The target, a thiol oxidase from a viral metagenome: MVKLNAEIWGPHYWFFLHTVAMNYSMAPTETLRKKYYELIQNFALFMPDVEIANEFLKLLDAYPVTPYLENRQSLIYWVHFIHNKINSKLGKRELSLQESLEAYHANYTPAEREKTLLKMHKKYLFYGTIASLGGLIIYLYKTYET

The starting design, a 64-residue minibinder: MSKEEEKEILEELQKLWIKYSGRKPGPATMEFLRYFAKELAEKSEKLGRKLTKEEIDKILKGFF

Folding the sequences together gives this model.
Amino acid sequence: MVKLNAEIWGPHYWFFLHTVAMNYSMAPTETLRKKYYELIQNFALFMPDVEIANEFLKLLDAYPVTPYLENRQSLIYWVHFIHNKINSKLGKRELSLQESLEAYHANYTPAEREKTLLKMHKKYLFYGTIASLGGLIIYLYKTYET
Amino acid sequence: MSKEEEKEILEELQKLWIKYSGRKPGPATMEFLRYFAKELAEKSEKLGRKLTKEEIDKILKGFF
Repeated sequence: MVKLNAEIWGPHYWFFLHTVAMNYSMAPTETLRKKYYELIQNFALFMPDVEIANEFLKLLDAYPVTPYLENRQSLIYWVHFIHNKINSKLGKRELSLQESLEAYHANYTPAEREKTLLKMHKKYLFYGTIASLGGLIIYLYKTYET
Repeated sequence: MSKEEEKEILEELQKLWIKYSGRKPGPATMEFLRYFAKELAEKSEKLGRKLTKEEIDKILKGFF
């Protein structure tokens, strides 16, 4: 079997792991903690490169994930930390936490990034007021055009 | 710029954490906040000025 190029699958595997962290709970139940623990502890089994998988396993031993399952932010931090450790071993530049977050969000369309920013700013534009007027107009035009 | 600025940023991050999460930081959360405070202090040094409380607020809020 032809060896899968880690330069291709690697960024996608990292995107997955970062997304797992971004989706974690602020106040996880014990059951959720155990399921996330199982996912992360078994993640290396699905890596198509034995050397990278073994390096990930070494990092799990050195830096156990269990304390960082405390909440979403601690898990985001742990994934970022592990990612930088592997990047360093591969001769890649380490990212700051802010750079890591920016790189993650760069995978989304401009519209999706704009939507996330509005949510994070807690609708400081009072989305309902402005968007309901604009949305109604757009909705009516779309309905009329069909 | 200094360990003193890093300490000031960490204190602000802890206050904001309680504001946004409603909880005191646990051990792993404190490690995250210390790491982030160091990173922000380095950013402040590169900028040549202190980060404002509003800037720190906006940056931390991005993790929520």

The site is mostly helical. On the target it takes in Tyr68, Glu70, Gln73, Tyr77 and His80, the stretch from Ser96 to Leu101, and Met26 in a loop. The binder lays its second helix across this surface, flanked by Trp17 from its first helix and by Phe63 and Phe64 at its C-terminus. Every structure and binding outcome here is computed, and none is measured.

## Round 1: Glu39 to Arg

Glu39, in the binder's second helix, packs against target Ser96 and Leu97 and hydrogen bonds to the backbone of Leu97 and Gln98. With Arg here, the binder is predicted to rank far below the working design, still the starting sequence. No reliable pose emerges. A carboxylate can accept hydrogen bonds from backbone amides, whereas Arg is a donor, which probably explains the loss.

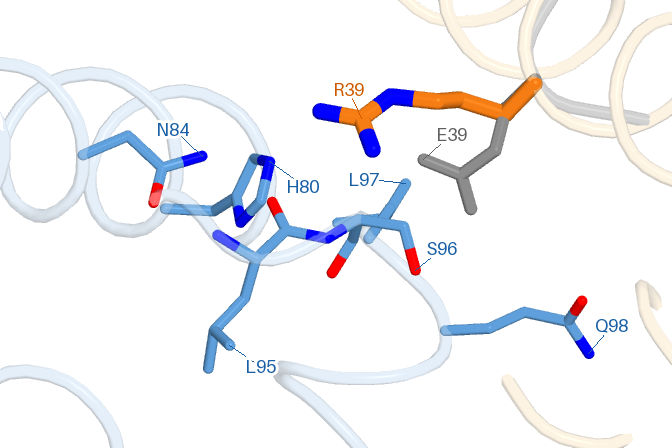
Glu39 to Arg, overlaid on the earlier pose, with the old side chain gray, the new one orange and target residues, including Ser96, Leu97 and Gln98, blue. Throughout, dashed lines are the polar contacts of just the one model drawn; a bond that most other predictions lack is treated as absent in the text.

## Round 2: Glu31 to Gln

Binder Glu31, on the same helix, packs against and hydrogen bonds to target Tyr68 and Tyr77. The mutation is predicted to be strongly unfavorable for binding, and the complex is left ill defined. Gln has nearly the same shape, so the tyrosine hydroxyls seem to need a charged acceptor.

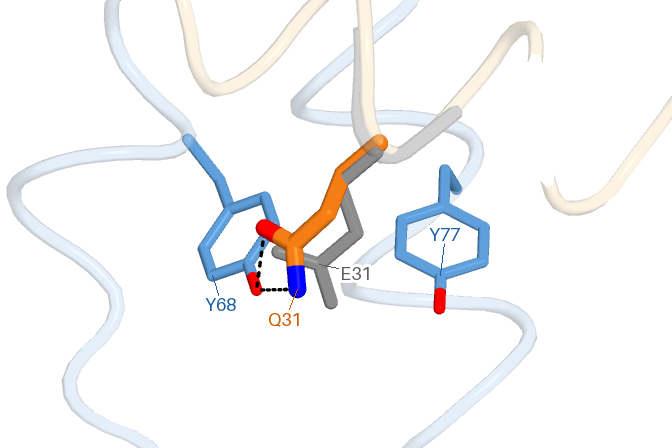
Glu31 to Gln, with target Tyr68 and Tyr77.

## Round 3: Gly26 to Phe

Gly26, in the loop before the binder's second helix, only grazes target Glu70. Phe greatly weakens predicted binding and gives no dependable pose. The ring may crowd the target, or the loop may need glycine's freedom to turn.

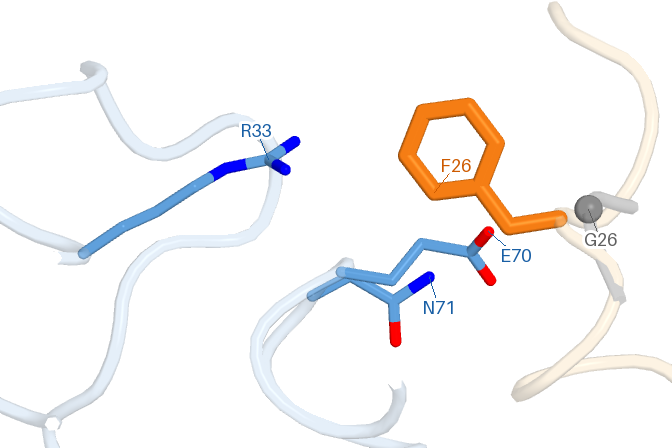
Gly26 to Phe, overlaid on the earlier pose, with target Arg33, Glu70 and Asn71.

## Round 4: Tyr35 to Trp

Tyr35, midway along the binder's second helix, rests against target Tyr77, His80 and Leu97 and hydrogen bonds to His80. With Trp, the interface is expected to become much weaker. The binder finds no settled position, plausibly because the indole is too broad and lacks the hydroxyl to reach His80.

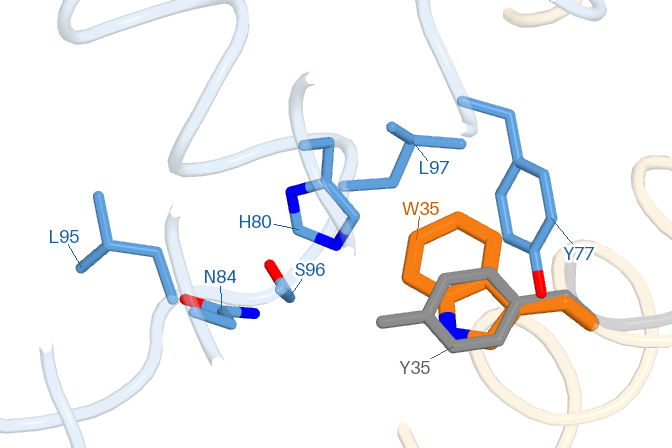
Tyr35 to Trp, overlaid on the earlier pose, with target residues including Tyr77, His80 and Leu97.

## Round 5: Pro27 to Tyr

Pro27 opens the binder's second helix and brushes target Glu70. The Tyr variant is predicted to be a far poorer binder than the working design, with an uncertain placement. So light a contact does not explain this, though proline often helps start a helix.

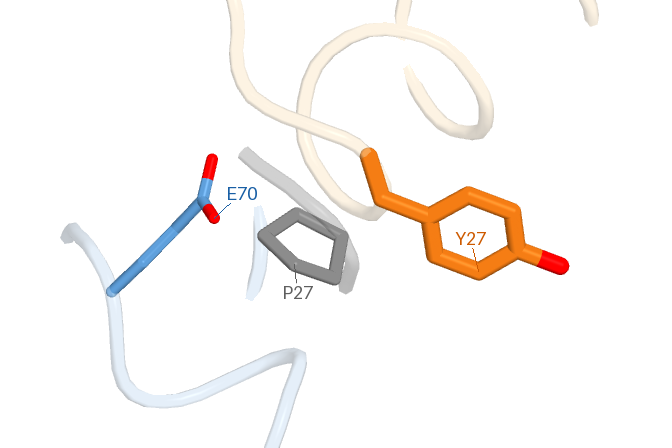
Pro27 to Tyr, beside target Glu70.

## Round 6: Arg23 to Leu

Arg23, in the binder's first loop, makes only glancing contact with target Ala27. With Leu, the binder is expected to rank far below the working design. No convincing complex forms, and the contacts offer no clear reason.

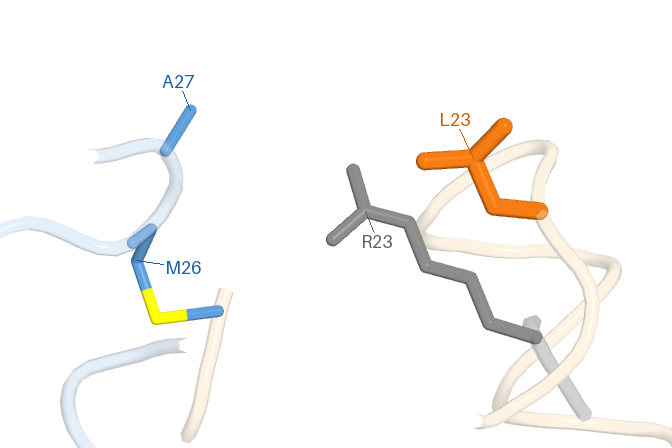
Arg23 to Leu, near target Met26 and Ala27.

## Round 7: Lys61 to Asp

Lys61, in the binder's third helix, has no consistent contact with the target. Asp is computed to be highly unfavorable for binding and leaves the pose unresolved. No lost contact accounts for this, but a negative charge near a helix's C-terminus could unsettle the binder itself.

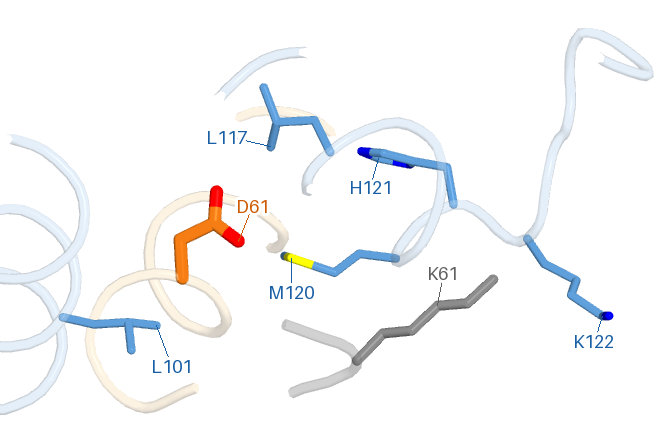
Lys61 to Asp, overlaid on the earlier pose, with target residues including Leu101, Leu117 and His121.

## Round 8: Glu39 to Asp

This mutation shortens the binder side chain that reaches the backbone of target Leu97 and Gln98. It weakens predicted binding, though the binder stays docked. Asp39 hydrogen bonds to Ser96 and Gln98, including the Gln98 backbone, but loses Leu97. Elsewhere, binder Ala28 stops packing against Glu70 and Phe63 trades packing on Leu97 for Gln73, while Gly26 gains a backbone hydrogen bond to Glu70. The shorter acid apparently holds on at the cost of a shifted fit.

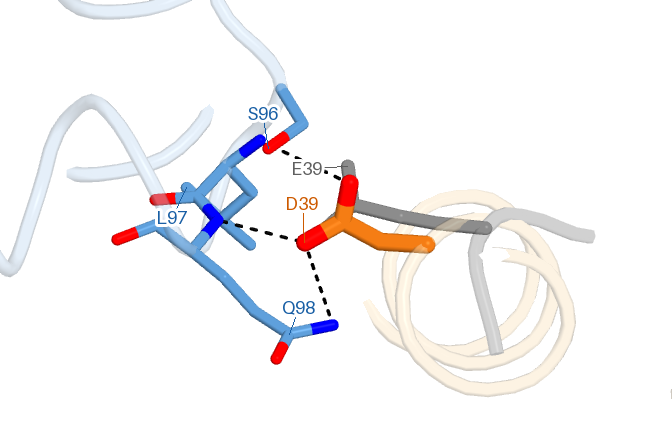
Glu39 to Asp, with target Ser96, Leu97 and Gln98.

## Round 9: Glu39 to Phe

Here an aromatic ring replaces the binder's carboxylate beside target Ser96, Leu97 and Gln98. The modelled interface becomes much weaker, with no trustworthy pose. Phe might pack against Leu97, but it cannot satisfy backbone amides.

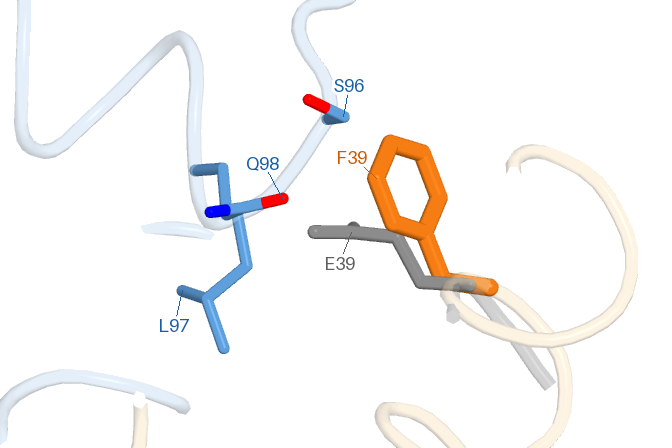
Glu39 to Phe, overlaid on the earlier pose, with target Ser96, Leu97 and Gln98.

## Round 10: Glu39 to Lys

Lys puts a flexible, positive side chain where binder Glu39 meets the Leu97 and Gln98 backbone. The prediction is a far poorer binder than the working design, with no defined docking. Those residues begin a target helix, an end that generally prefers negative charge, so Lys probably fares as Arg does for the same reason.

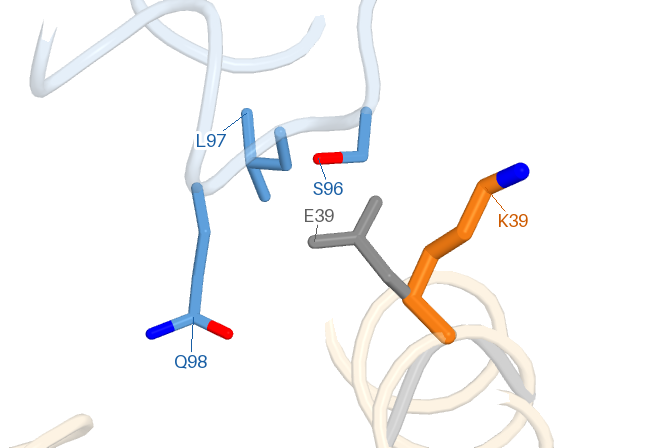
Glu39 to Lys, overlaid on the earlier pose, with target Ser96, Leu97 and Gln98.

## Round 11: Glu39 to Ala

Ala trims the same binder side chain, which spans target Ser96 to Gln98, to a methyl. The variant is predicted to rank far below the working design and again lacks a reliable pose. Since Ala adds neither bulk nor positive charge, losing the carboxylate appears to be damaging in itself.

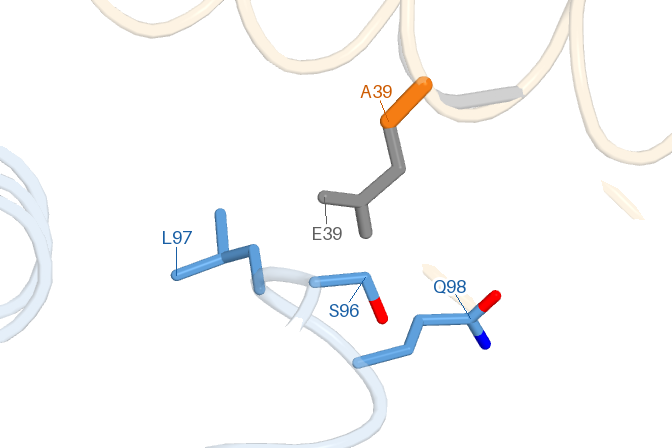
Glu39 to Ala, overlaid on the earlier pose, with target Ser96, Leu97 and Gln98.

## Round 12: Trp17 to Phe

Trp17, in the binder's first helix, lies against target Met26, Asn71 and Gln73. Phe is predicted to be strongly favorable for binding, and this variant becomes the working design. Phe17 keeps Met26 and Gln73 but releases Asn71, and binder Gly26 gains a backbone hydrogen bond to target Glu70. The smaller ring may let the neighboring loop settle closer. That new bond is unlikely to be the whole story, since it also appears with Asp39.

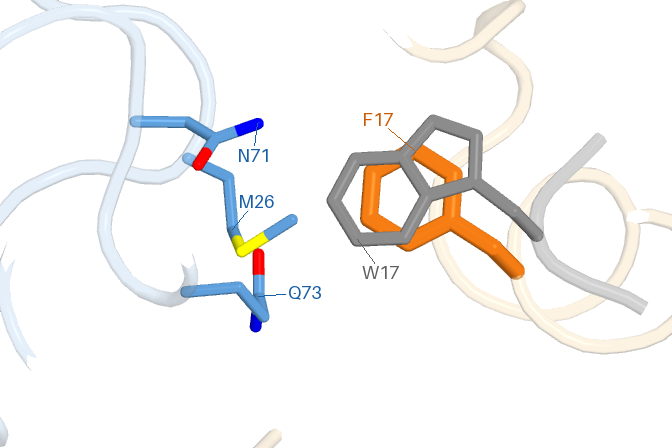
Trp17 to Phe, with target Met26, Asn71 and Gln73.

## Round 13: Thr29 to Arg

Thr29, early in the binder's second helix, hydrogen bonds to target Glu70 and Asn71, and its backbone also bonds to Glu70. Arg sharply weakens predicted binding relative to the Phe17 design, and no clear pose remains. Although Arg could in principle pair with Glu70, it is probably too long for this close polar fit.

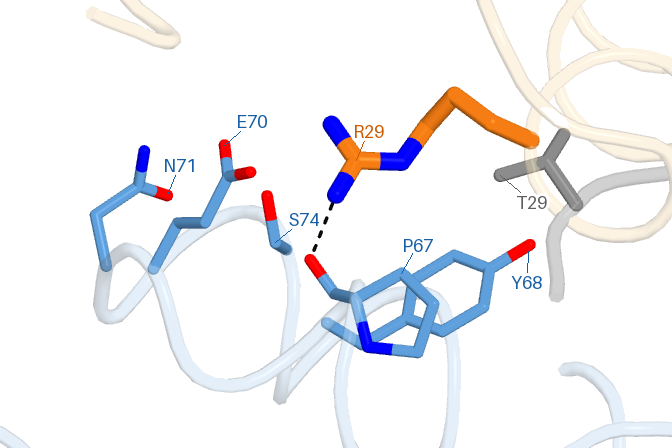
Thr29 to Arg, with target residues including Glu70, Asn71 and Ser74.

## Round 14: Ala28 to Gly

Binder Ala28 packs against target Tyr68 and Glu70 and makes a backbone hydrogen bond to Glu70. With Gly, the interface is expected to become much weaker. The backbone bond survives but the packing goes, binder Glu31 loses its hydrogen bonds to Tyr68 and Tyr77, and Phe17 leaves Met26. The methyl seems to help seat the whole helix, which glycine may also make more flexible.

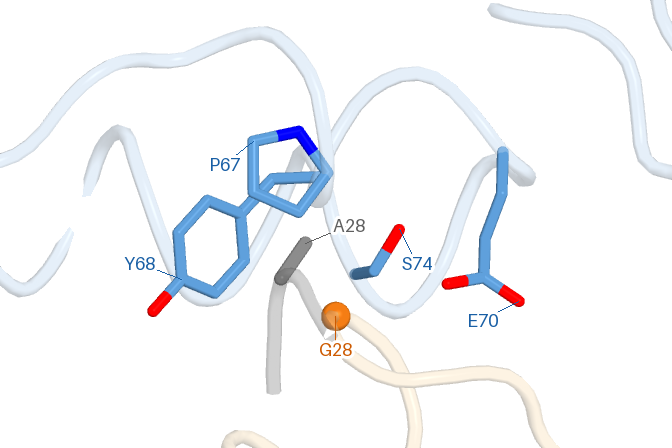
Ala28 to Gly, with target Pro67, Tyr68, Glu70 and Ser74.

## Round 15: Phe64 to Trp

Phe64, the binder's last residue, packs against target Met26 and Gln73, and its backbone hydrogen bonds to Arg72. Trp gives a poorer predicted binder than the working design. Trp64 makes the same contacts, so they do not explain the drop; the larger ring may simply fit less comfortably.

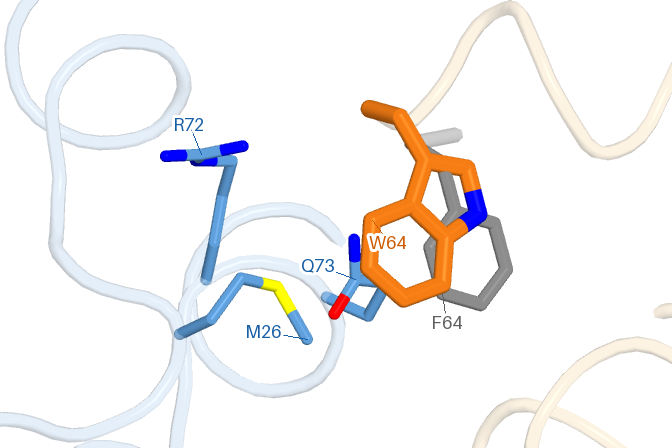
Phe64 to Trp, with target Met26, Arg72 and Gln73.

## Round 16: Phe36 to Leu

Phe36, in the binder's second helix, leans on target Leu97. With Leu, the binder is predicted to rank above the working design, and the mutation is carried forward alongside Phe17. Leu36 still packs against Leu97, so the contacts show no obvious cause. A smaller aliphatic side chain may nest better there, and leucine also suits a helix.

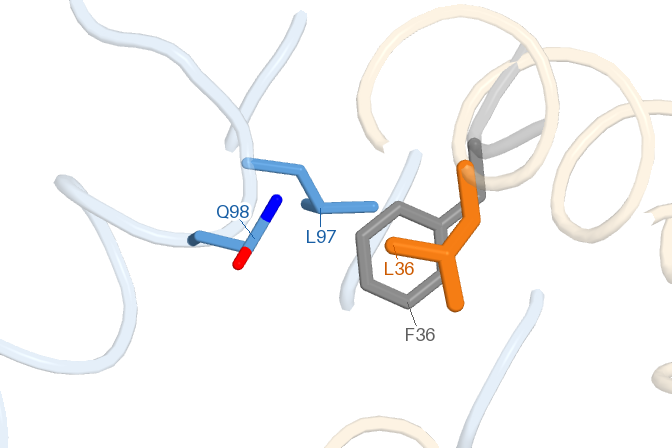
Phe36 to Leu, with target Leu97 and Gln98.

## Round 17: Glu31 to Asp

Binder Glu31 still bridges target Tyr68 and Tyr77 in the Phe17, Leu36 design. Shortening it to Asp is predicted to be very unfavorable for binding. The binder is modelled in a different pose, with Asp31 just grazing target Tyr37 and Gln41, and Phe17 off Met26. Taken with the Gln result, this suggests the tyrosines need both the charge and the reach of glutamate.

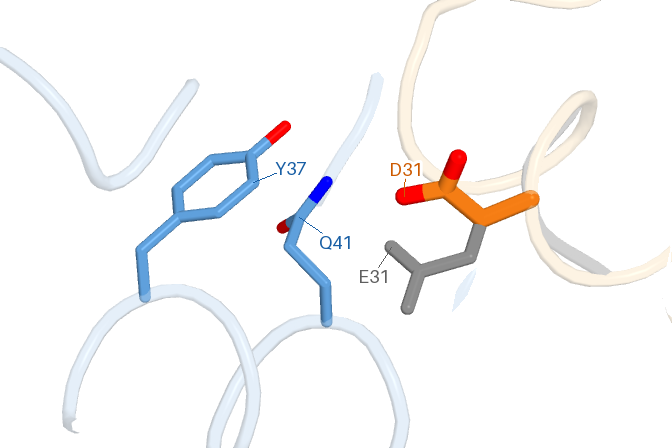
Glu31 to Asp, with the earlier binder overlaid on the new pose, near target Tyr37 and Gln41.

## Round 18: Ala28 to Gly, with Leu36

In the current working design, binder Ala28 again packs against target Tyr68 and Glu70. Gly weakens predicted binding, plainly but less severely than in round 14. Gly28 makes only a backbone hydrogen bond to Glu70, and once more Glu31 loses its bonds to the tyrosines and Phe17 its contact with Met26. The repeat supports a positioning role for the methyl.

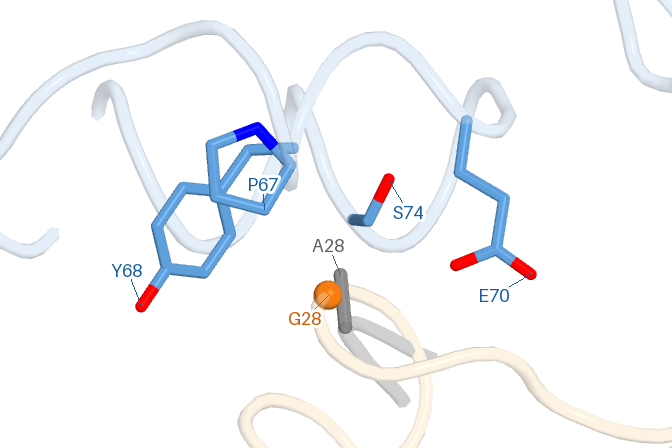
Ala28 to Gly in the Leu36 design, with target Pro67, Tyr68, Glu70 and Ser74.

## Round 19: Ala28 to Val

Val enlarges the binder's methyl against target Tyr68 and Glu70 into a branched side chain. The computed interface becomes much weaker. Val28 packs against Pro67 and Tyr68 instead. Binder Thr29 gains a hydrogen bond to Ser74 but loses its backbone bond to Glu70, and Tyr35 stops packing against His80. The extra bulk probably nudges the helix out of place, so Val seems too large where Gly is too small.

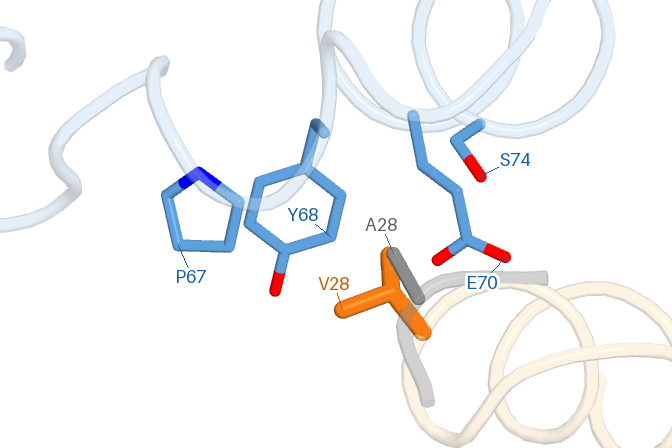
Ala28 to Val, with target Pro67, Tyr68, Glu70 and Ser74.

## The resulting design

The best design carries Trp17 to Phe and Phe36 to Leu, and is predicted to bind far better than the start, with a confidently modelled interface.

Its sequence: MSKEEEKEILEELQKLFIKYSGRKPGPATMEFLRYLAKELAEKSEKLGRKLTKEEIDKILKGFF

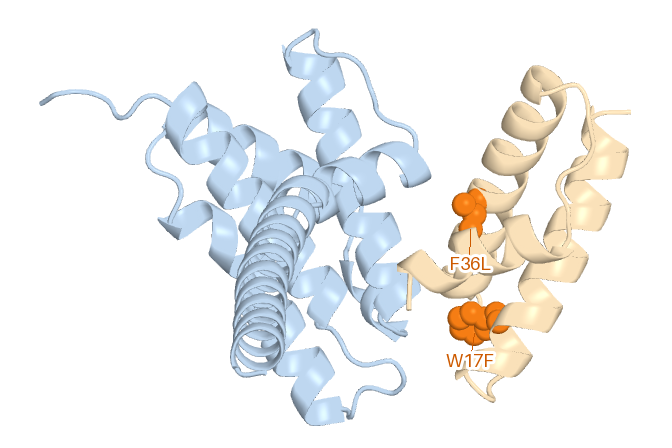
The final complex, with the target pale blue, the binder pale orange and the mutated side chains, Phe17 and Leu36, as orange spheres.

## What this target wants

The predictions favor a binder helix anchored by glutamates: Glu31 for target Tyr68 and Tyr77, and Glu39 for the backbone of Leu97 and Gln98. Between them, they favor Tyr35 against His80. Near target Glu70 they prefer a compact start to the helix, with Gly26, Pro27, Ala28 and Thr29.

For hydrophobic packing, they favor moderate size: Phe over Trp at binder positions 17 and 64, against target Met26 and Gln73, and Leu over Phe at 36, against Leu97. Binder Phe32, Lys43, Ile59 and Phe63 also contact the target but are untested.

The predictions argue against shortening or neutralizing either glutamate, reversing the charge at 39, adding bulk at 26 to 29 or at 35, and removing the methyl at 28. They also favor keeping Arg23 and Lys61, so a residue with little target contact is not necessarily free to change.